Side-chain recognition between a minibinder and a Treponema ASCH domain-containing protein

The target, an ASCH domain-containing protein from Treponema: MTIGEYWDKFLAESKQNPDEVGFSGELSFAERGVVGNEQLALVLSGKRTVTFTAFDSYAINREPLPVSGEVFIVEDKDGEPRGIVEVTDVSVIPFGEITWELARREGEDESLEEWREKQRDYMEDEAALCGFEFTDSSKVVCEVFRLIYR

The starting minibinder, 68 residues long: GFSLDDFFDYLGIPPSSFKHLKPDVLISIVETLREDFGYSDEEIYEELAKYYSPEIVENLRALVERKA

Co-folded model of the target and the binder:
């Protein structure tokens, strides 16, 4: 099913006016390989309702931050549409100040300490690869979302 | 020589993701090619340079060595 066909199916089933509703793009986890398949499954089950991105990644790529209310079509590794999420909150928080209330929304970890250890390693590696620095004082873009269709 | 395209296909990584792979995947690819397939660093990083900028390849090389 094409992205357009999937979107039209969503609009028809939700009885929404196509002239008043649109989506901002696609969301894919394929760049994480096997881990990405697990992340996609957590999103589609409703267990994962957040993403974290180093603020410097947006700055280096000269990309705008996401905005609350934006809608994204979730794709699997083959580009097939599998669901739709709506961004409900966007906050920019220093890494060391991210709370367990927010971190637990990833659905992967048992504690804030476990989440911080894994996420710090990941973001330090991303920073090293992309040519920026990452520390506990570094800003993180925290996108909270909800699954609105599958 | 080897082809990174063939290796990506072996791993089931779609072509659309090649330029967007995250550090943990890239490190794992380099380590696998080095340790399990026995390719030299020259062979590995020359092939990677077909997909990534010289800056990214240099940073990846340093990152892989830091984790070894």
């Amino acid at each position: 099913m094409t992205i357009g066909e999937y979107w039209d199916k969503f609009l028809a089933e939700s009885k929404q006016n196509p002239d008043e509703v649109g989506f901002s793009g696609e969301l894919s986890f394929a760049e994480r390989g096997v881990v990405g398949n697990e992340q996609l499954a957590l999103v589609l089950s409703g267990k994962r309702t957040v993403t974290f991105t180093a603020f410097d990644s947006y700055a280096i790529n000269r990309e705008p931050l996401p905005v609350s209310g934006e809608v994204f079509i979730v794709e699997d590794k083959d580009g097939e549409p599998r669901g739709i999420v709506e961004v409900t909150d966007v906050s920019v928080i220093p890494f060391g100040e991210i709370t367990w209330e927010l971190a637990r929304r990833e659905g992967e970890d048992e504690s804030l300490e476990e989440w911080r250890e894994k996420q710090r390693d990941y973001m330090e590696d991303e920073a090293a690869l992309c040519g920026f620095e990452f520390t506990d004082s570094s800003k993180v873009v925290c996108e909270v979302f909800r699954l609105i269709y599958r | 020589g080897f082809s990174l395209d063939d290796f990506f296909d072996y791993l089931g990584i779609p072509p659309s993701s090649f330029k967007h792979l995250k550090p943990d995947v890239l490190i794992s690819i380099v380590e696998t090619l080095r340790e399990d397939f026995g390719y030299s660093d020259e062979e590995i990083y020359e092939e990677l340079a077909k997909y990534y900028s010289p800056e990214i390849v240099e940073n990846l090389r340093a990152l892989v060595e830091r984790k070894a």

The site had two parts. At one, target Glu31 and Arg32 met binder residues 20 to 25, where a loop ran into helix 2. At the other, a target helix presented the acidic Asp125 and Glu126 and the nonpolar Leu129, mainly to binder helices 2 and 4. All structures and effects on binding described here were inferred by computation, not observed. Each step altered the incumbent, the best design up to that point.

The first step was p.Leu60Glu, at a helix 4 leucine that rested against target Leu129. The modelled interface deteriorated severely, and the variant could not be placed reliably on the target. A carboxylate was probably a poor partner for Leu129, which could offer it nothing in return for lost water.

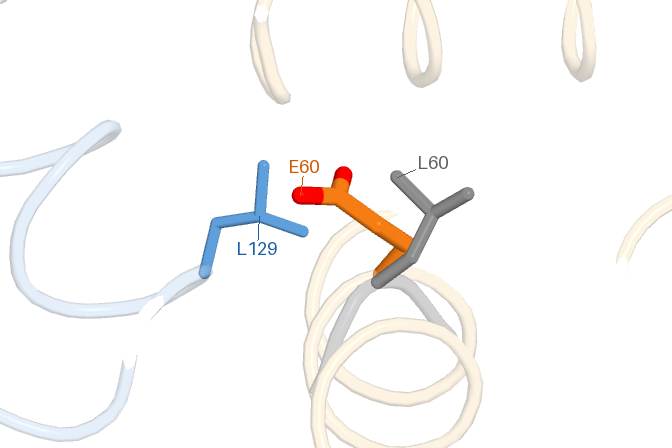
The change p.Leu60Glu, overlaid on the earlier pose beside target Leu129, with the old side chain gray, the new one orange and the target blue. Only one of the repeated predictions is pictured each time, with dashes for its possible hydrogen bonds; only those that persist from model to model count as bonds in the text.

Next came p.Asn59Leu + p.Leu60Ile. Both original residues touched target Leu129, and Asn59 also hydrogen-bonded to its backbone. The result was a steep deterioration, with no dependable model of the complex. A leucine side chain cannot make that hydrogen bond, a plausible cause, although this step did not separate the two changes.

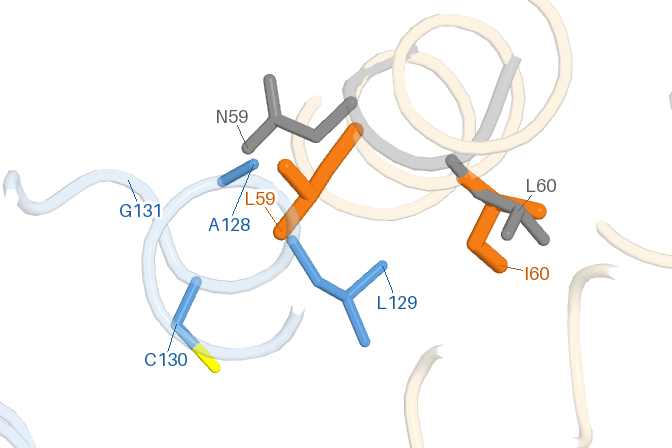
The pair p.Asn59Leu + p.Leu60Ile, overlaid on the earlier pose, with target Ala128 to Gly131.

The change p.Ser17Ala removed the hydroxyl from a loop serine that only grazed target Ala30 and Glu31. The modelled interface improved, and the variant became the incumbent. Binder Ala17 now sat against target Ala30, suggesting that a small nonpolar group suited the opposing methyl better than a hydroxyl did.

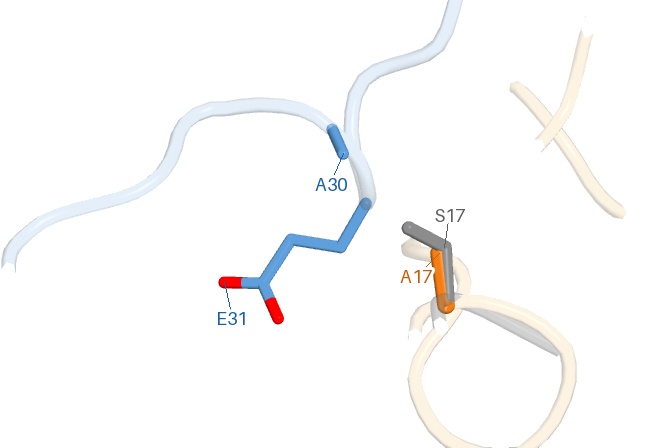
The change p.Ser17Ala with target Ala30 and Glu31.

In helix 2, p.Val25Lys replaced a valine that lay against target Arg32. This made the modelled interface much worse. The lysine touched target Glu31 instead, while binder Ala17 left target Ala30 and binder Lys22 lost a salt bridge it had made with Glu31 in the incumbent. A positive charge probably fitted badly beside the arginine and may have competed for the glutamate.

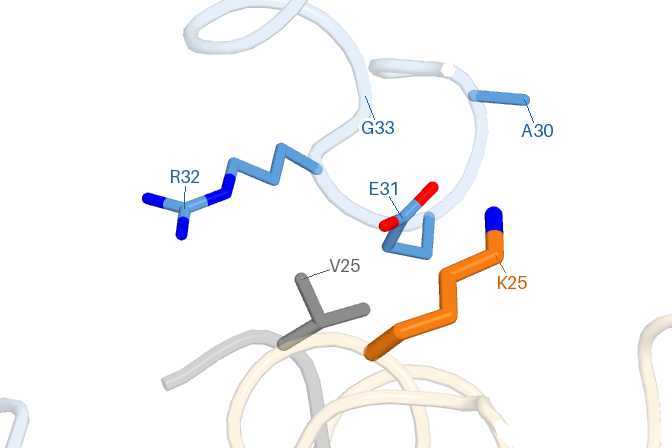
The change p.Val25Lys with target Ala30 to Gly33.

The following step combined p.Pro14Gln + p.Arg66Trp. In the incumbent, the loop proline contacted target Ala30, and the helix 4 arginine formed a salt bridge with target Asp125. The modelled interface deteriorated. Gln14 lay against target Asp78 instead, Trp66 found no lasting partner, and the bridge from binder Lys22 to target Glu31 disappeared. Either the lost nonpolar contact or the lost charge pairs could have been responsible.

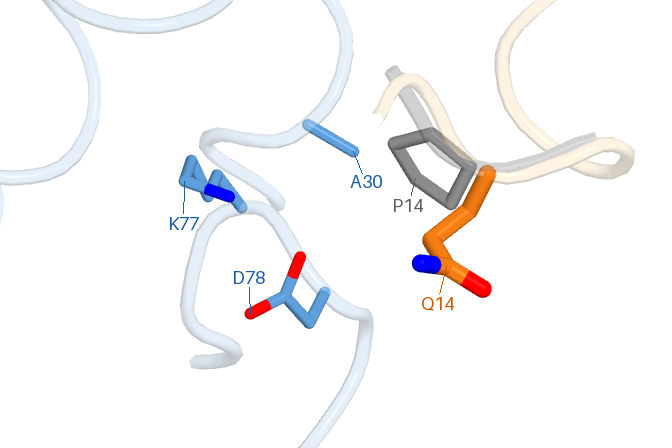
The change p.Pro14Gln with target Ala30, Lys77 and Asp78.

With p.Leu26Lys + p.Leu63Asn, two leucines became polar. Leu26 in helix 2 had brushed target Leu129, and Leu63 in helix 4 had leaned on target Asp125. Deterioration was severe, leaving no trustworthy placement of the binder. Nonpolar side chains at these positions may have supported the binder's own helices as well as the interface, but neither change was tested alone.

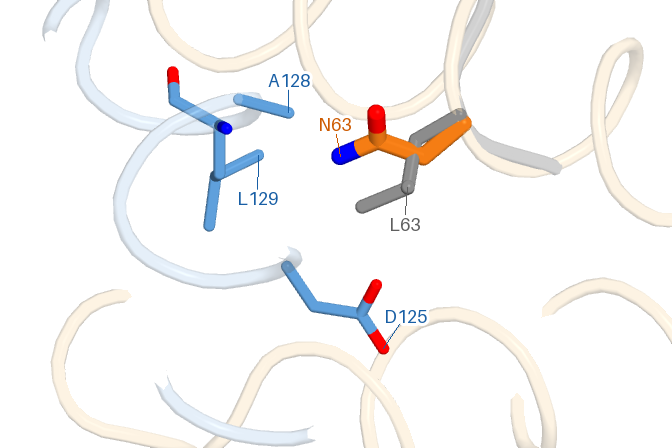
The change p.Leu63Asn, overlaid on the earlier pose, with target Asp125, Ala128 and Leu129.

The single change p.Asn59Met returned to the asparagine that touched target Leu129 and bonded to its backbone. The modelled interface deteriorated sharply, and no credible binding geometry emerged. Methionine, like the leucine tried earlier, offered nonpolar surface but no side-chain donor, so the hydrogen bond was probably what made asparagine valuable.

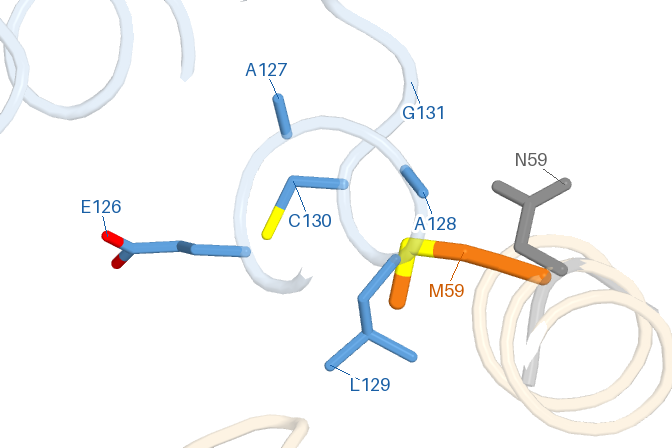
The change p.Asn59Met, overlaid on the earlier pose, with target Glu126 to Gly131.

Back in the loop, p.Phe18Trp + p.His20Asn altered a phenylalanine with no persistent target contact and a histidine that by then only skimmed target Glu31. The modelled interface improved, and both changes were carried forward. Trp18 and Asn20 engaged the target no more than their predecessors had. Elsewhere, binder Pro23 reached target Tyr122, while binder Lys22 lost its salt bridges to target Glu31 and Glu126. These contacts did not clearly explain the gain.

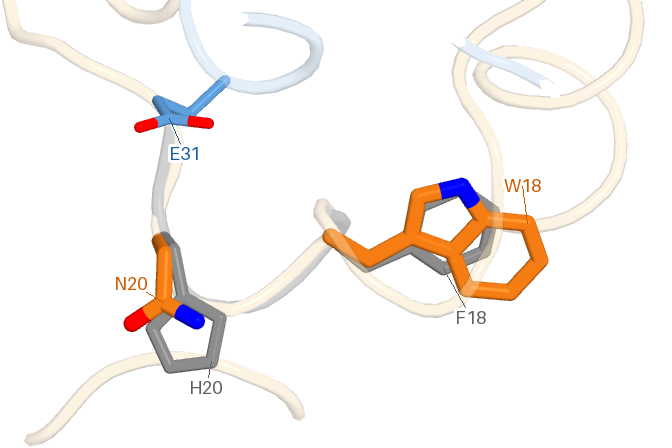
The pair p.Phe18Trp + p.His20Asn with target Glu31.

Then came p.Pro23Ser + p.Leu60Ile. The proline, at the start of helix 2, touched target Tyr122, Asp125, Glu126 and Leu129, and the leucine touched Leu129. The modelled interface held about level, so the incumbent stayed. Ser23 lost Tyr122 but hydrogen-bonded to Glu126 through both backbone and side chain, and Ile60 kept its contact with Leu129. Isoleucine was thus tolerable in this setting, which pointed toward the loss of binder Asn59 as the trouble in the second step.

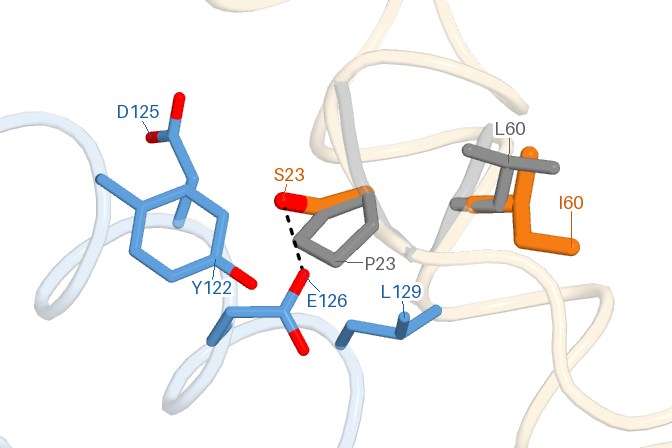
The pair p.Pro23Ser + p.Leu60Ile with target Tyr122, Asp125, Glu126 and Leu129.

Near the end of helix 4, p.Lys67His replaced a lysine that was salt-bridged to target Asp125. It made little difference to the modelled interface and was not kept. The histidine lay against Asp125 and hydrogen-bonded to it, so another polar contact could apparently stand in for this charge pair.

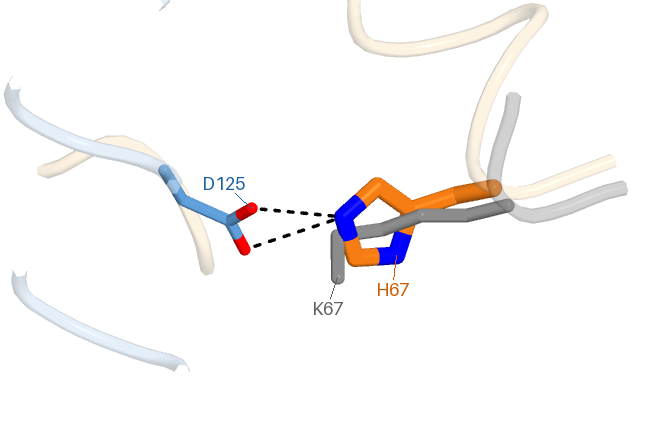
The change p.Lys67His with target Asp125.

The step p.Lys22Phe + p.Ile56Met involved both parts of the site. The loop lysine shared a backbone hydrogen bond with target Glu31 and lay against Glu31, Arg32 and Tyr122, while the helix 4 isoleucine met target Leu129. A deterioration of the modelled interface followed. Phe22 preserved those contacts, but Met56 only brushed target Leu129 and Cys130, and binder Asp24 lost its salt bridge to Arg32. The looser packing and the broken bridge were both plausible causes.

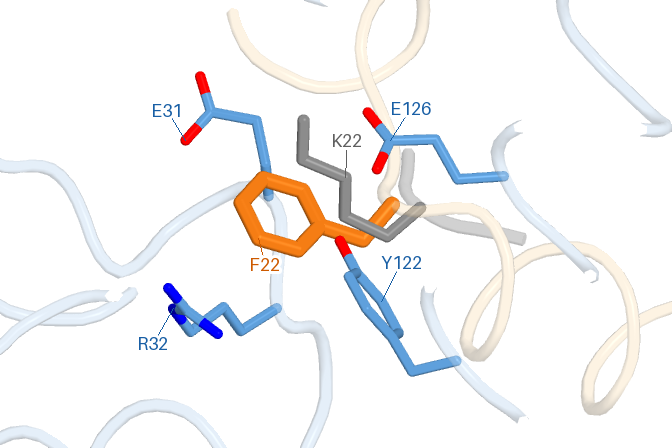
The change p.Lys22Phe with target Glu31, Arg32, Tyr122 and Glu126.

In p.Leu60Met, the leucine facing target Leu129 gave way to another nonpolar residue of similar size. The modelled interface deteriorated greatly. Met60 still touched Leu129, but binder Ile56 no longer did, and added salt bridges from binder Lys22 and Lys67 to target Glu126 and Asp121, respectively, did not compensate. The cluster seemed to depend on shape, with a flexible, unbranched chain serving less well than a branched one.

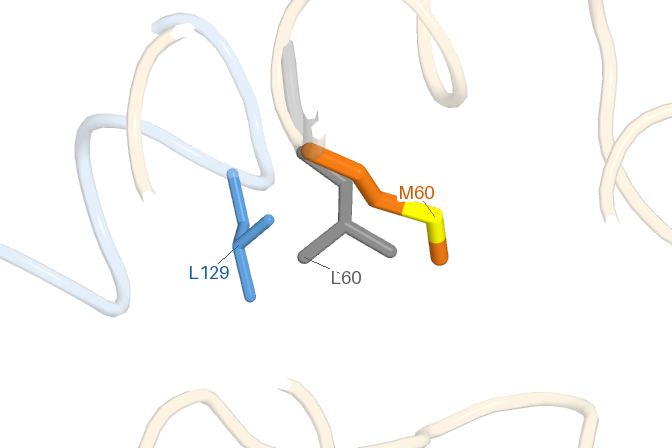
The change p.Leu60Met with target Leu129.

The pair p.Leu21Phe + p.Ile56Thr replaced a loop leucine lying on target Glu31 and the isoleucine beside target Leu129. Here the modelled interface came out far poorer. Phe21 stayed on Glu31, but Thr56 scarcely reached Leu129, binder Pro14 and Ala17 left target Ala30, and binder Pro23 left target Tyr122. The bulky ring may have displaced the loop, and the smaller, polar threonine may have left Leu129 less covered.

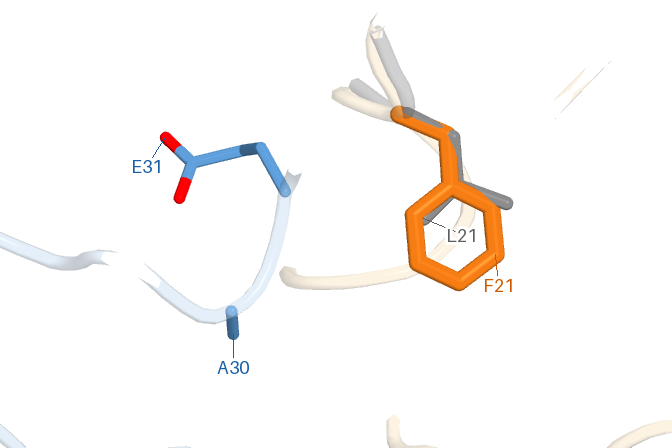
The change p.Leu21Phe with target Ala30 and Glu31.

Next, p.Lys22Leu + p.Leu63Val changed the lysine that spanned target Glu31, Arg32 and Tyr122, together with the leucine on target Asp125. The modelled interface deteriorated markedly. Leu22 kept the backbone bond to Glu31 but lost Tyr122, and Val63 touched target Ala128 instead. Binder Pro23 parted from Tyr122 and Asp125, and binder Asp24 again lost its bridge to Arg32. Both replacements of Lys22 had now coincided with that broken bridge, hinting at a supporting role for the lysine, though each came with a second change.

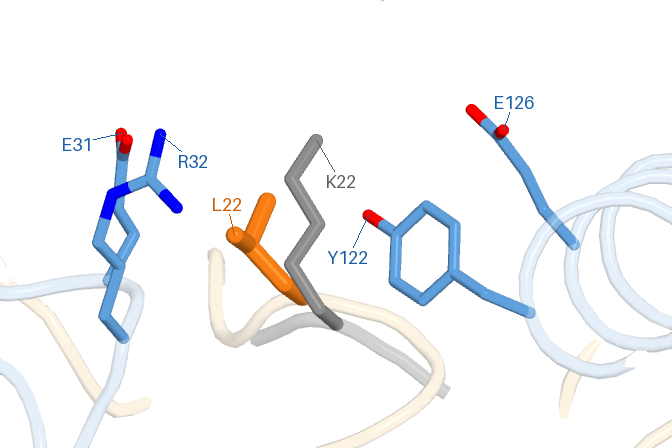
The change p.Lys22Leu with target Glu31, Arg32, Tyr122 and Glu126.

The step p.Asn20Arg + p.Pro23Ala exchanged the asparagine that skimmed target Glu31 and the proline set against target Tyr122, Asp125, Glu126 and Leu129. The modelled interface improved, giving a new incumbent. Arg20 formed a salt bridge with Glu31. Ala23 gave up Tyr122 but kept the other contacts, and its backbone hydrogen-bonded to Glu126. Binder Ile27 and Leu63 also gained contacts with target Asp125 and Ala128, respectively. Arginine supplied reach and charge, while alanine supplied the backbone NH that proline lacks. Either could have helped, although Ser23 had made a similar backbone bond without a net gain.

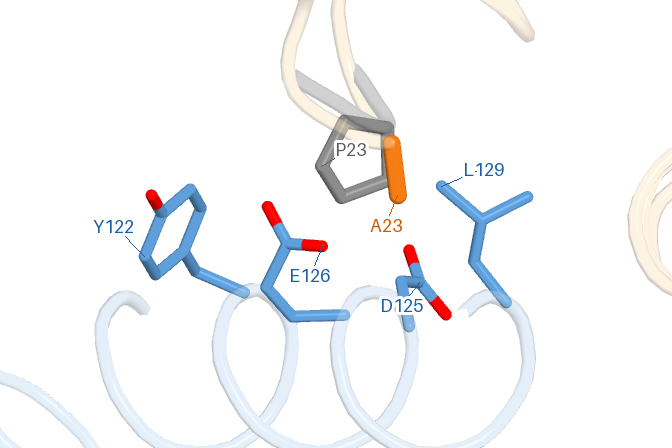
The change p.Pro23Ala with target Tyr122, Asp125, Glu126 and Leu129.

Further along helix 2, p.Ile27His replaced the isoleucine that had just come against target Asp125. The modelled interface was neither better nor worse to any real degree, and the incumbent remained. His27 made no consistent target contact, and binder Leu63 left target Ala128, which suggested that both contacts were dispensable.

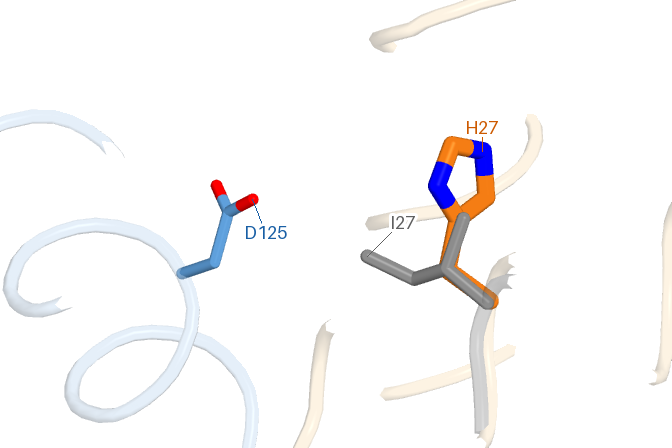
The change p.Ile27His with target Asp125.

The pair p.Leu26Gly + p.Arg66Phe removed a leucine at the fringe of target Leu129 and the arginine bridged to target Asp125. The modelled interface deteriorated heavily. Neither new residue held a target contact. Binder Arg20 moved from target Glu31 to target Asn61 and Glu63, and Glu31 also lost its contact with binder Leu21 and its backbone bond to binder Lys22. Glycine may have destabilized helix 2, while phenylalanine, like tryptophan before it, could not replace the charge pair.

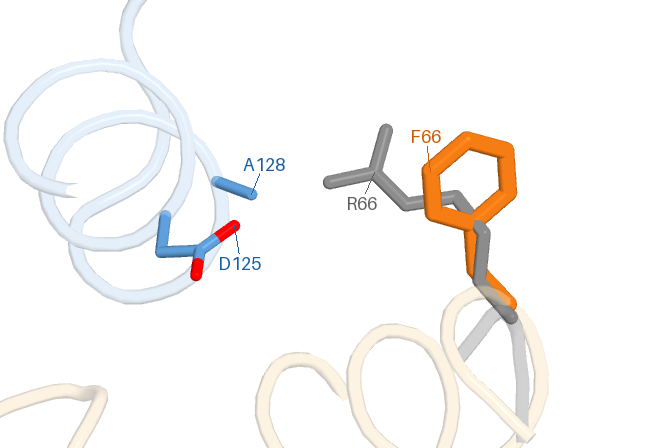
The change p.Arg66Phe with target Asp125 and Ala128.

The best design overall was the incumbent left by p.Asn20Arg + p.Pro23Ala: GFSLDDFFDYLGIPPSAWKRLKADVLISIVETLREDFGYSDEEIYEELAKYYSPEIVENLRALVERKA

Relative to the start, it carried p.Ser17Ala + p.Phe18Trp + p.His20Arg + p.Pro23Ala. Its modelled interface was greatly improved and was predicted with confidence.

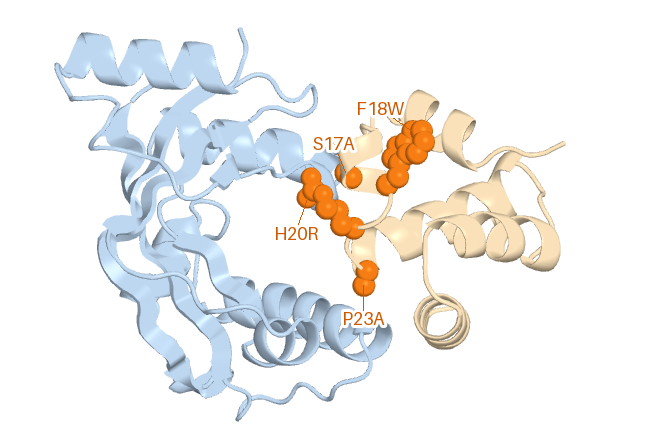
The final complex, with the target pale blue, the binder pale orange and the side chains that differ from the start as orange spheres.

The predictions favored a binder that engaged both parts of the site. Around target Leu129, they favored branched nonpolar side chains, with isoleucine at binder position 56 and leucine, or perhaps isoleucine, at 60, together with Asn59 to bond to the target backbone. Beside target Asp125 they favored keeping binder Leu63 and Arg66, while position 67 accepted lysine or histidine. At target Ala30, Glu31 and Arg32, the preferred binder offered compact nonpolar contacts from Pro14, Ala17, Leu21 and Val25, a backbone bond from Lys22, and complementary charges from Arg20 and Asp24. Its Ala23 left a backbone NH available to target Glu126.

The clearest things to avoid, each shown by a single change, were glutamate or methionine at binder position 60, methionine in place of the hydrogen-bonding Asn59, and lysine at 25 beside target Arg32. Paired changes argued, less directly, against replacing binder Lys22 or Ile56, putting glycine or lysine at 26, and placing aromatic rings at 21 or 66.